# Minibinder against biotin synthase, one substitution at a time

The target is biotin synthase, and the sequence used may be only one domain of it.

Target sequence: MRNDWTFKEAKQIFNLPLLELLYKAQTIHRKYFDPNKIQISMLLNIKTGNCPENCGYCSQSSHYKTDLQKEPLVDIDTLISEAKKAKELGSTRFCMGAAWRSPLDKDLKIVCQMIEEVKKLGLETCVTLGFLKEHQIAMLKKAGLDFYNHNMNTSPEFYEHIATTHTFDDRLATLKAVRKFGIKLCSGGIIGLGETIDDRISMLLLLATLEEQPESVPINRFVKVAGTPLNPQSDIDPFDFVRIIALTRILMPKSYIRLAAGREQMSDELQTLCFMGGANSIFYGGRLLTTDGPQPEQDDLLFQKIGLEKVQTICH

Starting binder, 65 residues: MDDDLTIKVTVEDDDDGNYVKITVEIKIDGDFTMTFVASAPKDITDKEIDEIVQKTLNQFMQMMM

The two are predicted to dock like this:
Amino acid sequence: MRNDWTFKEAKQIFNLPLLELLYKAQTIHRKYFDPNKIQISMLLNIKTGNCPENCGYCSQSSHYKTDLQKEPLVDIDTLISEAKKAKELGSTRFCMGAAWRSPLDKDLKIVCQMIEEVKKLGLETCVTLGFLKEHQIAMLKKAGLDFYNHNMNTSPEFYEHIATTHTFDDRLATLKAVRKFGIKLCSGGIIGLGETIDDRISMLLLLATLEEQPESVPINRFVKVAGTPLNPQSDIDPFDFVRIIALTRILMPKSYIRLAAGREQMSDELQTLCFMGGANSIFYGGRLLTTDGPQPEQDDLLFQKIGLEKVQTICH
Amino acid sequence: MDDDLTIKVTVEDDDDGNYVKITVEIKIDGDFTMTFVASAPKDITDKEIDEIVQKTLNQFMQMMM
Repeated sequence: MRNDWTFKEAKQIFNLPLLELLYKAQTIHRKYFDPNKIQISMLLNIKTGNCPENCGYCSQSSHYKTDLQKEPLVDIDTLISEAKKAKELGSTRFCMGAAWRSPLDKDLKIVCQMIEEVKKLGLETCVTLGFLKEHQIAMLKKAGLDFYNHNMNTSPEFYEHIATTHTFDDRLATLKAVRKFGIKLCSGGIIGLGETIDDRISMLLLLATLEEQPESVPINRFVKVAGTPLNPQSDIDPFDFVRIIALTRILMPKSYIRLAAGREQMSDELQTLCFMGGANSIFYGGRLLTTDGPQPEQDDLLFQKIGLEKVQTICH
Repeated sequence: MDDDLTIKVTVEDDDDGNYVKITVEIKIDGDFTMTFVASAPKDITDKEIDEIVQKTLNQFMQMMM
């Protein structure tokens, strides 16, 4: 497995005729994975604030301004209940995310307890907790954490448009620090933030040229939140998205590649092209099936149509 | 220091007057901000706006993972 890819090489691959690109990606995919197996994860937001006290959009139609306050961490009994549901639906990995920059140690102790409870159910654990200090990484390792998610999101050059260059370096440092403790990495990016195709390739190269490539690579598809739920839209050319998935598989042949955010807006055909290109992981059921119709049932129908089977948890 | 997530929602009349532009800004202090923009008919209800905000938050949380 190489980690010395150059931008020129990656761009040449990206620009292959699509059928050649997909053939190359699928050839590599079959070398390391069963192409008919899909890894299932579910995501729980363990700290969300839908506090209505400061909701301003109930006022004048001209302008609204509001900050929604976040509630405390999900209680442990609720966490266990959700993890049991995830296991019953065939998930092998349970992901817990909090929307904070960095955890306080007191909250991290609770998260470590959550990790232990999820592991008792036989699920792989993944957390997204922002930036970590070294002692916090040690706490997570001791709790038995399997994966730490810390997306790089975009290229270093484009990152200035969504955050400071300082924050990019801090994210990279956290990613490297987590790896030093022997915790597996989940790190990927977002497509459709206004970045160029070259930015997308550079983001993948950042991950692919790490000393050790991430074990999971989530690829998020930005989708405009339309005012009409019947016609959600993405500015991303669907074939460019397929090309990014295929390139990811070629650059990072042993990584799980997750079709993450935006998948619910993809046609069955587009999803199938992504699976052909080497995507082999999804969030099953989204955050809590908050969209119209149950997402797991739609996924099950697609799996039946194209012959995908869920990866099973091996208990030994 | 409070590193909590903040959500800012702005609803503005669109140029043609039959639609509104809904801007949802989701921010983690000291990390990054994402801005989601939607177009909706001018008669959109507060309940429908709340649904857009919840869908936006769900997408944001998935993108963090």

Nothing here comes from the lab: the structures are computed, and each effect is a call based on how well a structure prediction model rates the interface.

## Strand 3 of the binder

**Q:** Weaker or stronger: the binder with V37R?

A: Weaker, by prediction, so the starting design stays the running best. Val37 sits on the binder's third strand, where it makes only slight contact with the target's Lys224 and Val225. The model cannot place Arg37 with any confidence. A likely reason is charge: arginine brings a second positive group close to Lys224, and like charges repel.

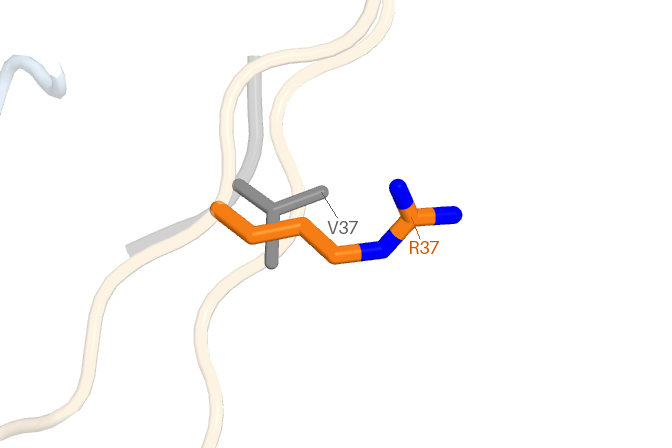
V37R on the binder, with the old side chain in gray and the new one in orange; target residues would be blue, but none is close enough to be drawn. These views use one predicted model apiece and draw its polar contacts as dashes; only those that persist from model to model count as bonds in the text.

**Q:** Would you please tell me where the F32H variant stands relative to the running best in terms of binding the target?

A: Behind it, according to the model, and the running best is unchanged. Phe32, also on strand 3, rests against the target's Ile162. His32 has no confidently modelled position there. Histidine's ring is smaller and more polar than phenylalanine's, which probably makes it a poorer partner for a greasy isoleucine.

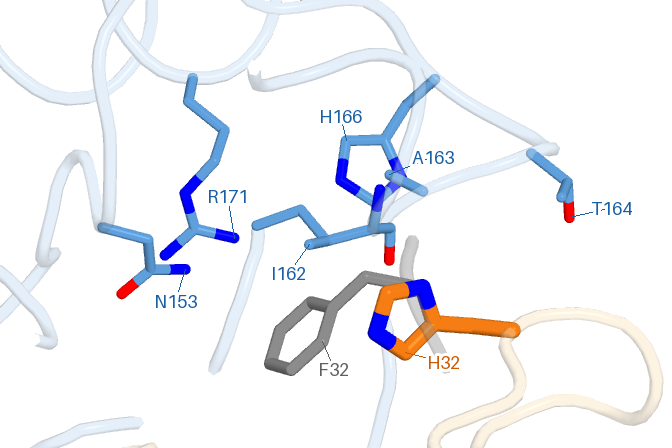
F32H on the binder, near the target's Asn153, Ile162, Ala163, Thr164, His166 and Arg171.

**Q:** M34L would impair recognition of the target. True?

A: Not true; recognition is predicted to improve, and M34L is carried forward. Met34 has only slight contact with the target's Ile190 and Leu193. Leu34 packs against Phe222 instead. Further away, the side chain of the binder's Gln62 gains a hydrogen bond to the backbone of the target's Gly286. Leucine keeps the position hydrophobic in a more compact shape, which may suit these greasy neighbors better.

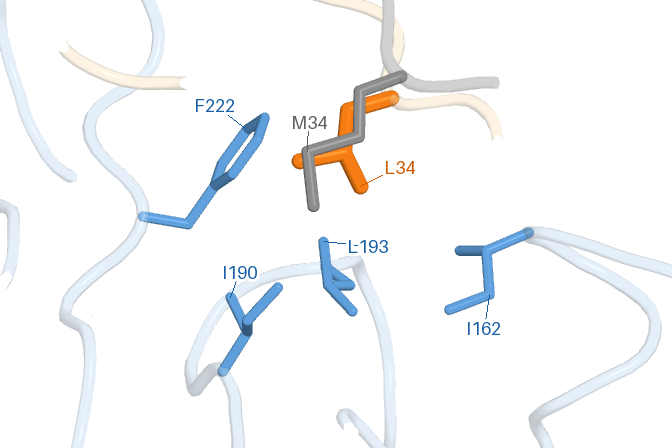
M34L on the binder, near the target's Ile162, Ile190, Leu193 and Phe222.

## The C-terminal tip and the strands

**Q:** Weaker or stronger: the binder with M65Y?

A: Weaker, the model expects, so Met65 stays. This is the binder's last residue, just past the helix. Met65 packs on the target's Leu43, Gly97 and Thr128, and its backbone hydrogen-bonds to Asn149. Tyr65 keeps all of that and adds more: packing on Asn45 and Phe283, hydrogen bonds to Asn45 and to the backbone of Gly97, and a bond from its own backbone to Arg258. Nearby, Gln62 picks up Leu288 but loses its bond to Gly286. The contacts do not explain the poorer result; on paper, tyrosine looks busier.

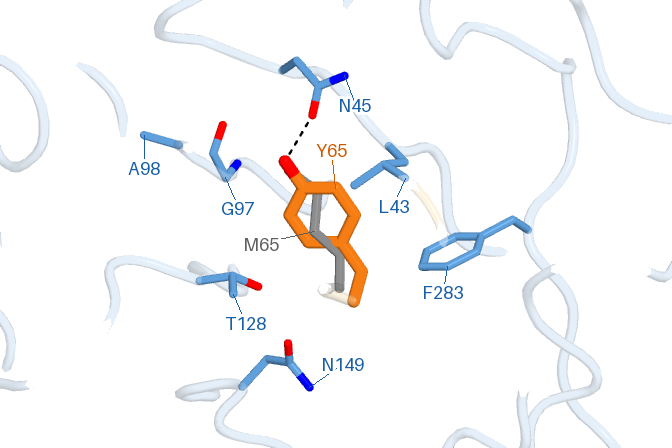
M65Y on the binder, near the target's Leu43, Asn45, Gly97, Ala98, Thr128, Asn149 and Phe283.

**Q:** Would you please tell me where the T33S variant stands relative to the running best in terms of binding the target?

A: Ahead of it, by prediction, and T33S joins the running best. Residue 33 lies on strand 3 between Phe32 and Leu34. Threonine and serine alike pair with the target's Ile162 through a backbone-to-backbone hydrogen bond. The differences lie elsewhere: the binder's Leu34 now packs on Ile190 and Leu193, while Gln62 loses its bond to Gly286. Serine is smaller than threonine, and that may give the neighboring leucine room to settle, though this is only an inference.

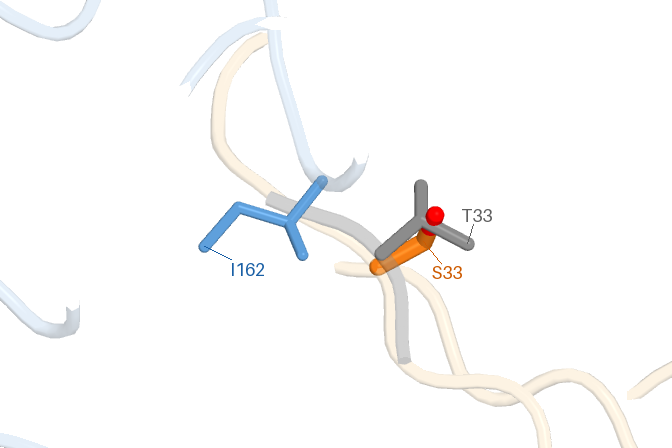
T33S on the binder, near the target's Ile162.

**Q:** K8R would impair recognition of the target. True?

A: Not true; recognition is predicted to hold steady, and the running best keeps Lys8. This residue is on strand 1 of the binder, and neither lysine nor arginine holds a steady contact with the target. The one change noted is that Leu34 no longer packs on Leu193. Swapping one positive side chain for another, at a spot that holds on to nothing, would be expected to matter little.

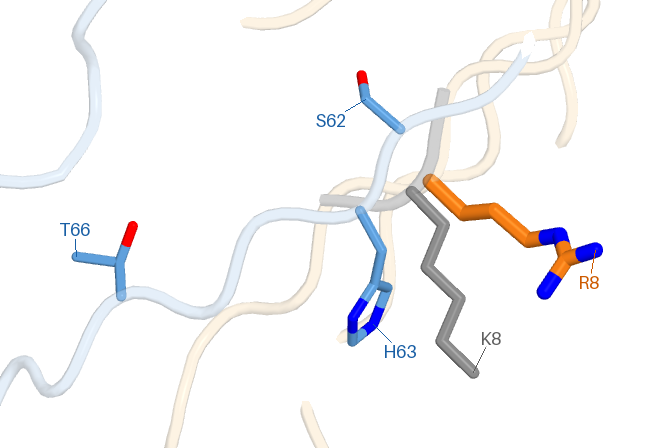
K8R on the binder, near the target's Ser62, His63 and Thr66.

## Strand 3 together with the helix end

**Q:** Weaker or stronger: the binder with V37P and M64L together?

A: Stronger, in the model's view, and both substitutions are carried forward. On strand 3, Val37 has slight contact with the target's Lys224 and Val225, while Pro37 packs on Phe222 and Lys224. Near the end of the helix, Met64 packs on Ala99 and Thr128 and bonds to Asn151 through its backbone; Leu64 keeps only Ala99. Elsewhere, the binder's Asp2 gains a salt bridge with Lys70, and Leu34 adds Ile162, while Asp3 lets go of Lys70 and Met65 of Thr128. An uncharged proline may sit more easily beside Lys224 than the arginine tried earlier, but the two changes came together and the gain cannot be assigned to either.

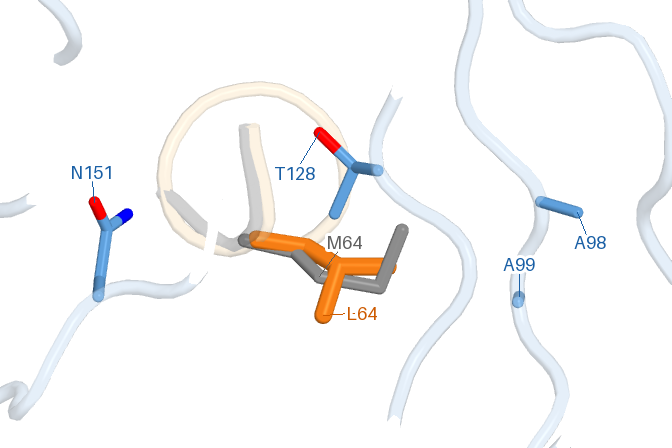
M64L on the binder, near the target's Ala98, Ala99, Thr128 and Asn151.

**Q:** Would you please tell me where the variant with T10S and D29G stands relative to the running best in terms of binding the target?

A: Level with it, by prediction, so neither substitution is kept. On strand 1, Thr10 packs on the target's His63, and Ser10 has no steady contact. In the loop before strand 3, Asp29 and Gly29 both have only slight contact with Arg101. Asp2 loses Lys70, Asp4 loses a side-chain hydrogen bond to the backbone of Arg101, and Met65 regains Thr128. Serine lacks threonine's methyl group, which may be why the packing on His63 disappears. The pair as a whole makes no clear difference.

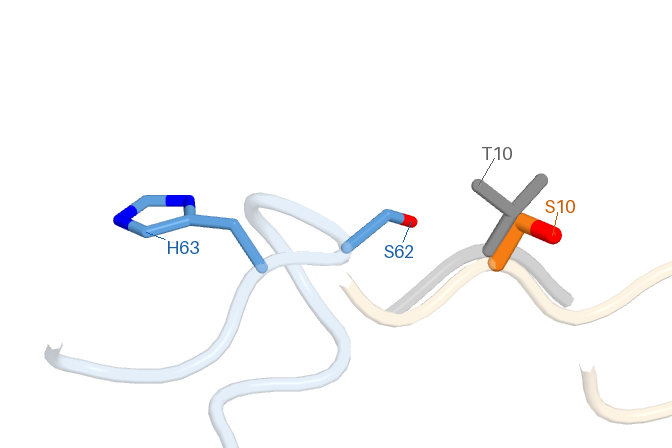
T10S on the binder, near the target's Ser62 and His63.

**Q:** E12Q and M63E together would impair recognition of the target. True?

A: True, recognition is predicted to be impaired, and the running best stays as it was. Gln12, on strand 1, keeps glutamate's slight contact with the target's Ser61. On the helix, Glu63 keeps every contact listed for Met63: packing on Ile190, Asn220, Phe222 and Ala261, plus a backbone hydrogen bond to Asn151. Around it, Leu34 trades Ile162 for Phe222, Pro37 loses Phe222, Asp2 loses its packing on Lys70, and Met65 gains Thr128. The contact list hides the likely problem, a negative charge set among mostly greasy residues. Since E12Q came along too, that remains a suspicion.

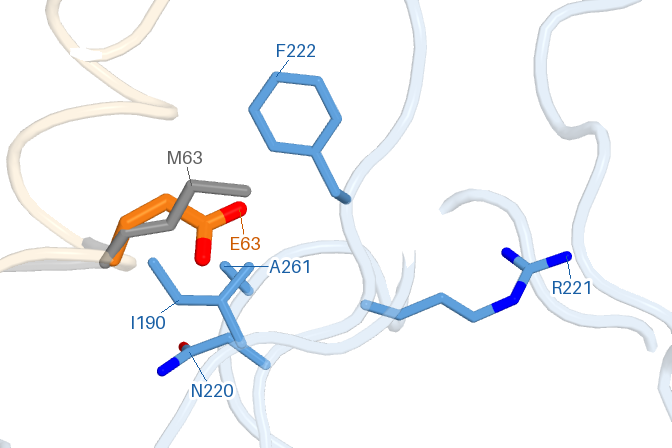
M63E on the binder, near the target's Ile190, Asn220, Arg221, Phe222 and Ala261.

## The middle of strand 3

**Q:** Weaker or stronger: the binder with L34E?

A: Weaker, and by a large predicted margin; Leu34 stays. In the running best it packs on three hydrophobic target residues, Ile162, Ile190 and Leu193. Glu34 has no reliable modelled placement. A charged side chain is a poor match for such a greasy pocket, which probably accounts for the drop.

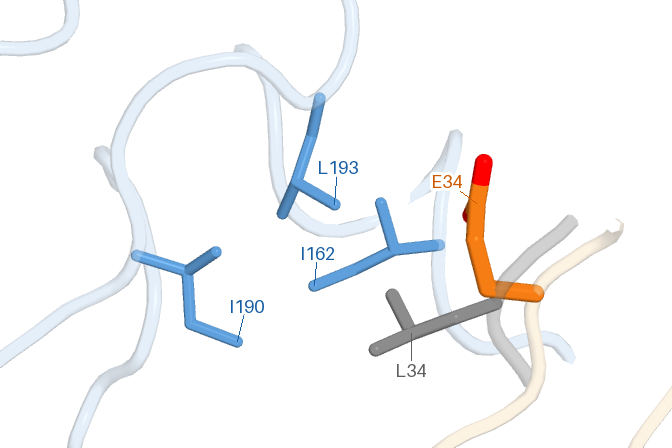
L34E on the binder, near the target's Ile162, Ile190 and Leu193.

**Q:** Would you please tell me where the D31L variant stands relative to the running best in terms of binding the target?

A: Behind it, the model predicts, so Asp31 is retained. At the start of strand 3, Asp31 packs on the target's Phe131 and forms a salt bridge with Arg171. Leu31 touches more residues, packing on Arg101, Gly130, Phe131 and Arg171, with a backbone hydrogen bond to Arg171. Phe32 also gains Asn153 and Ile190, and Asn58 gains Leu289, while Asp2 loses Lys70 and Leu34 loses Ile190. The extra packing apparently does not make up for the lost charge pairing with Arg171.

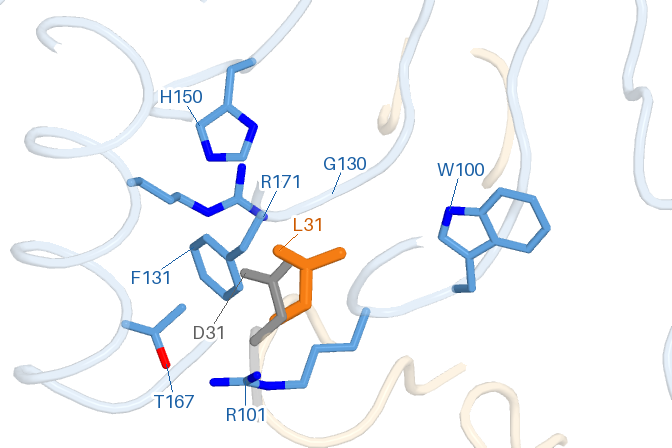
D31L on the binder, near the target's Trp100, Arg101, Gly130, Phe131, His150, Thr167 and Arg171.

## The N-terminal loop and the helix

**Q:** D3N would impair recognition of the target. True?

A: Not true; recognition is predicted to stay about the same, and Asp3 remains. It lies in the loop before strand 1, with slight contact to the target's Gly49, Gln69 and Lys70. Asn3 has slight contact with Lys70 alone. Elsewhere, Asp31 gains a backbone hydrogen bond to Thr167, and Met65 gains Thr128. Asparagine is close to aspartate in size but uncharged, and at such a loosely held position the missing charge seems to cost little.

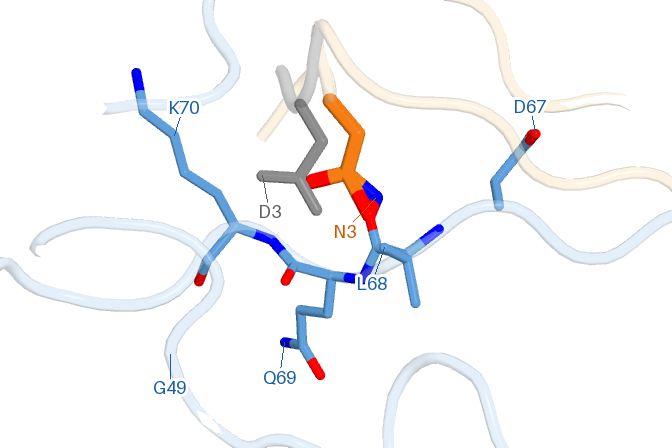
D3N on the binder, near the target's Gly49, Asp67, Leu68, Gln69 and Lys70.

**Q:** Weaker or stronger: the binder with D50V and M65P together?

A: Weaker, with a large predicted loss, and neither substitution is kept. Asp50, on the helix, has slight contact with the target's Cys55. Met65 packs on Leu43 and Gly97 and holds Asn149 through its backbone. In the variant, neither Val50 nor Pro65 is placed with confidence. Proline's rigid ring limits the backbone, which may be a handicap where the backbone itself makes a bond. How much each change contributes cannot be separated.

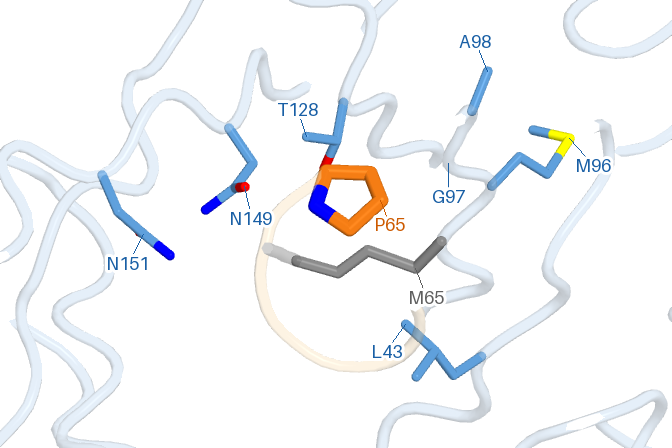
M65P on the binder, laid onto the earlier design's pose, near the target's Leu43, Met96, Gly97, Ala98, Thr128, Asn149 and Asn151.

**Q:** Would you please tell me where the L64I variant stands relative to the running best in terms of binding the target?

A: Level with it, as far as the model can tell, and Leu64 stays. Both side chains pack on the target's Ala99. The backbone of Met63 gains a hydrogen bond to Asn220, while Asp2 loses Lys70 and Asp4 loses Trp100. Leucine and isoleucine are equally large and equally greasy, so a small effect is what one would expect.

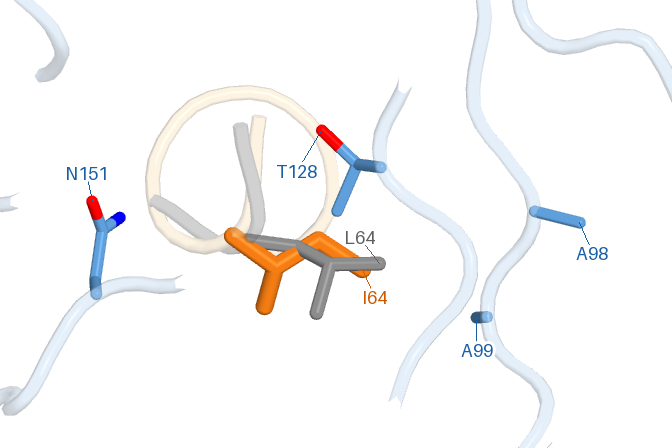
L64I on the binder, near the target's Ala98, Ala99, Thr128 and Asn151.

## Where strand 3 ends

**Q:** S39Y would impair recognition of the target. True?

A: Not true; recognition is predicted to improve, and S39Y is carried forward. Ser39, near the end of strand 3, has no steady contact with the target in the running best. Tyr39 packs on Lys224, Gly227, Thr228 and Asn231, and forms a backbone-to-backbone hydrogen bond with Ala226. The only listed loss is Thr56's packing on Val225. A large aromatic side chain can cover surface that a small serine leaves bare, which is the likely source of the gain.

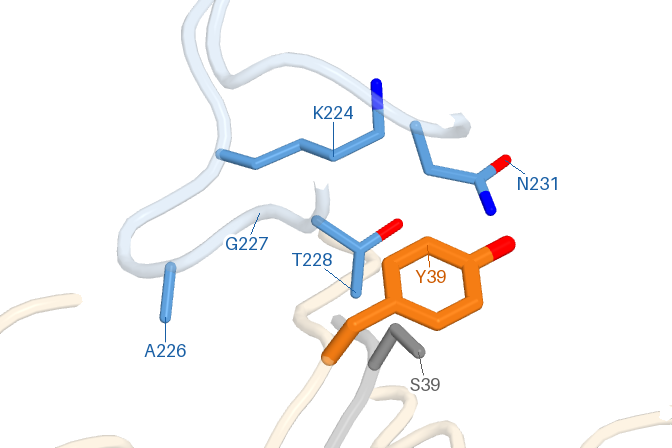
S39Y on the binder, near the target's Lys224, Ala226, Gly227, Thr228 and Asn231.

## The finished design

This last version is the overall best. It carries M34L, T33S, V37P, M64L and S39Y, and it is predicted to be far better than the starting design.

Final binder: MDDDLTIKVTVEDDDDGNYVKITVEIKIDGDFSLTFPAYAPKDITDKEIDEIVQKTLNQFMQMLM

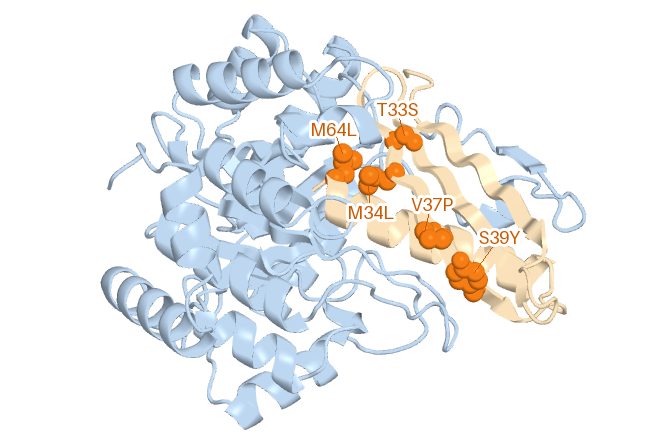
The whole final complex, with the target in pale blue, the binder in pale orange, and the side chains that differ from the start as orange spheres.

## What this target wants from a binder

The predictions favor a binder whose strand 3 and helix end carry the interface. On strand 3, position 34 wants a compact hydrophobic side chain against Ile162, Ile190 and Leu193: leucine does better than methionine, and glutamate does far worse. Position 32 favors phenylalanine over histidine beside Ile162. Position 31 favors an acid that can pair with Arg171, even over a leucine with more contacts. Position 33 prefers serine to threonine. Position 39 rewards a large aromatic that reaches Lys224 through Asn231. At position 37, avoid arginine next to Lys224; proline looks suitable, though it was only tried alongside M64L.

At the helix end, positions 63 to 65 sit against a largely hydrophobic patch. Leucine and isoleucine are interchangeable at 64. Methionine is the safest choice at 65, where tyrosine falls behind and proline, tried with D50V, goes with a large loss. A charge at 63 is best avoided, with some doubt because E12Q was changed at the same time.

Lys8 and Asp3 tolerate the conservative swaps tried, so the predictions give little reason to spend effort there. More contacts do not guarantee a better prediction, either: M65Y and D31L both gained them and still fell behind.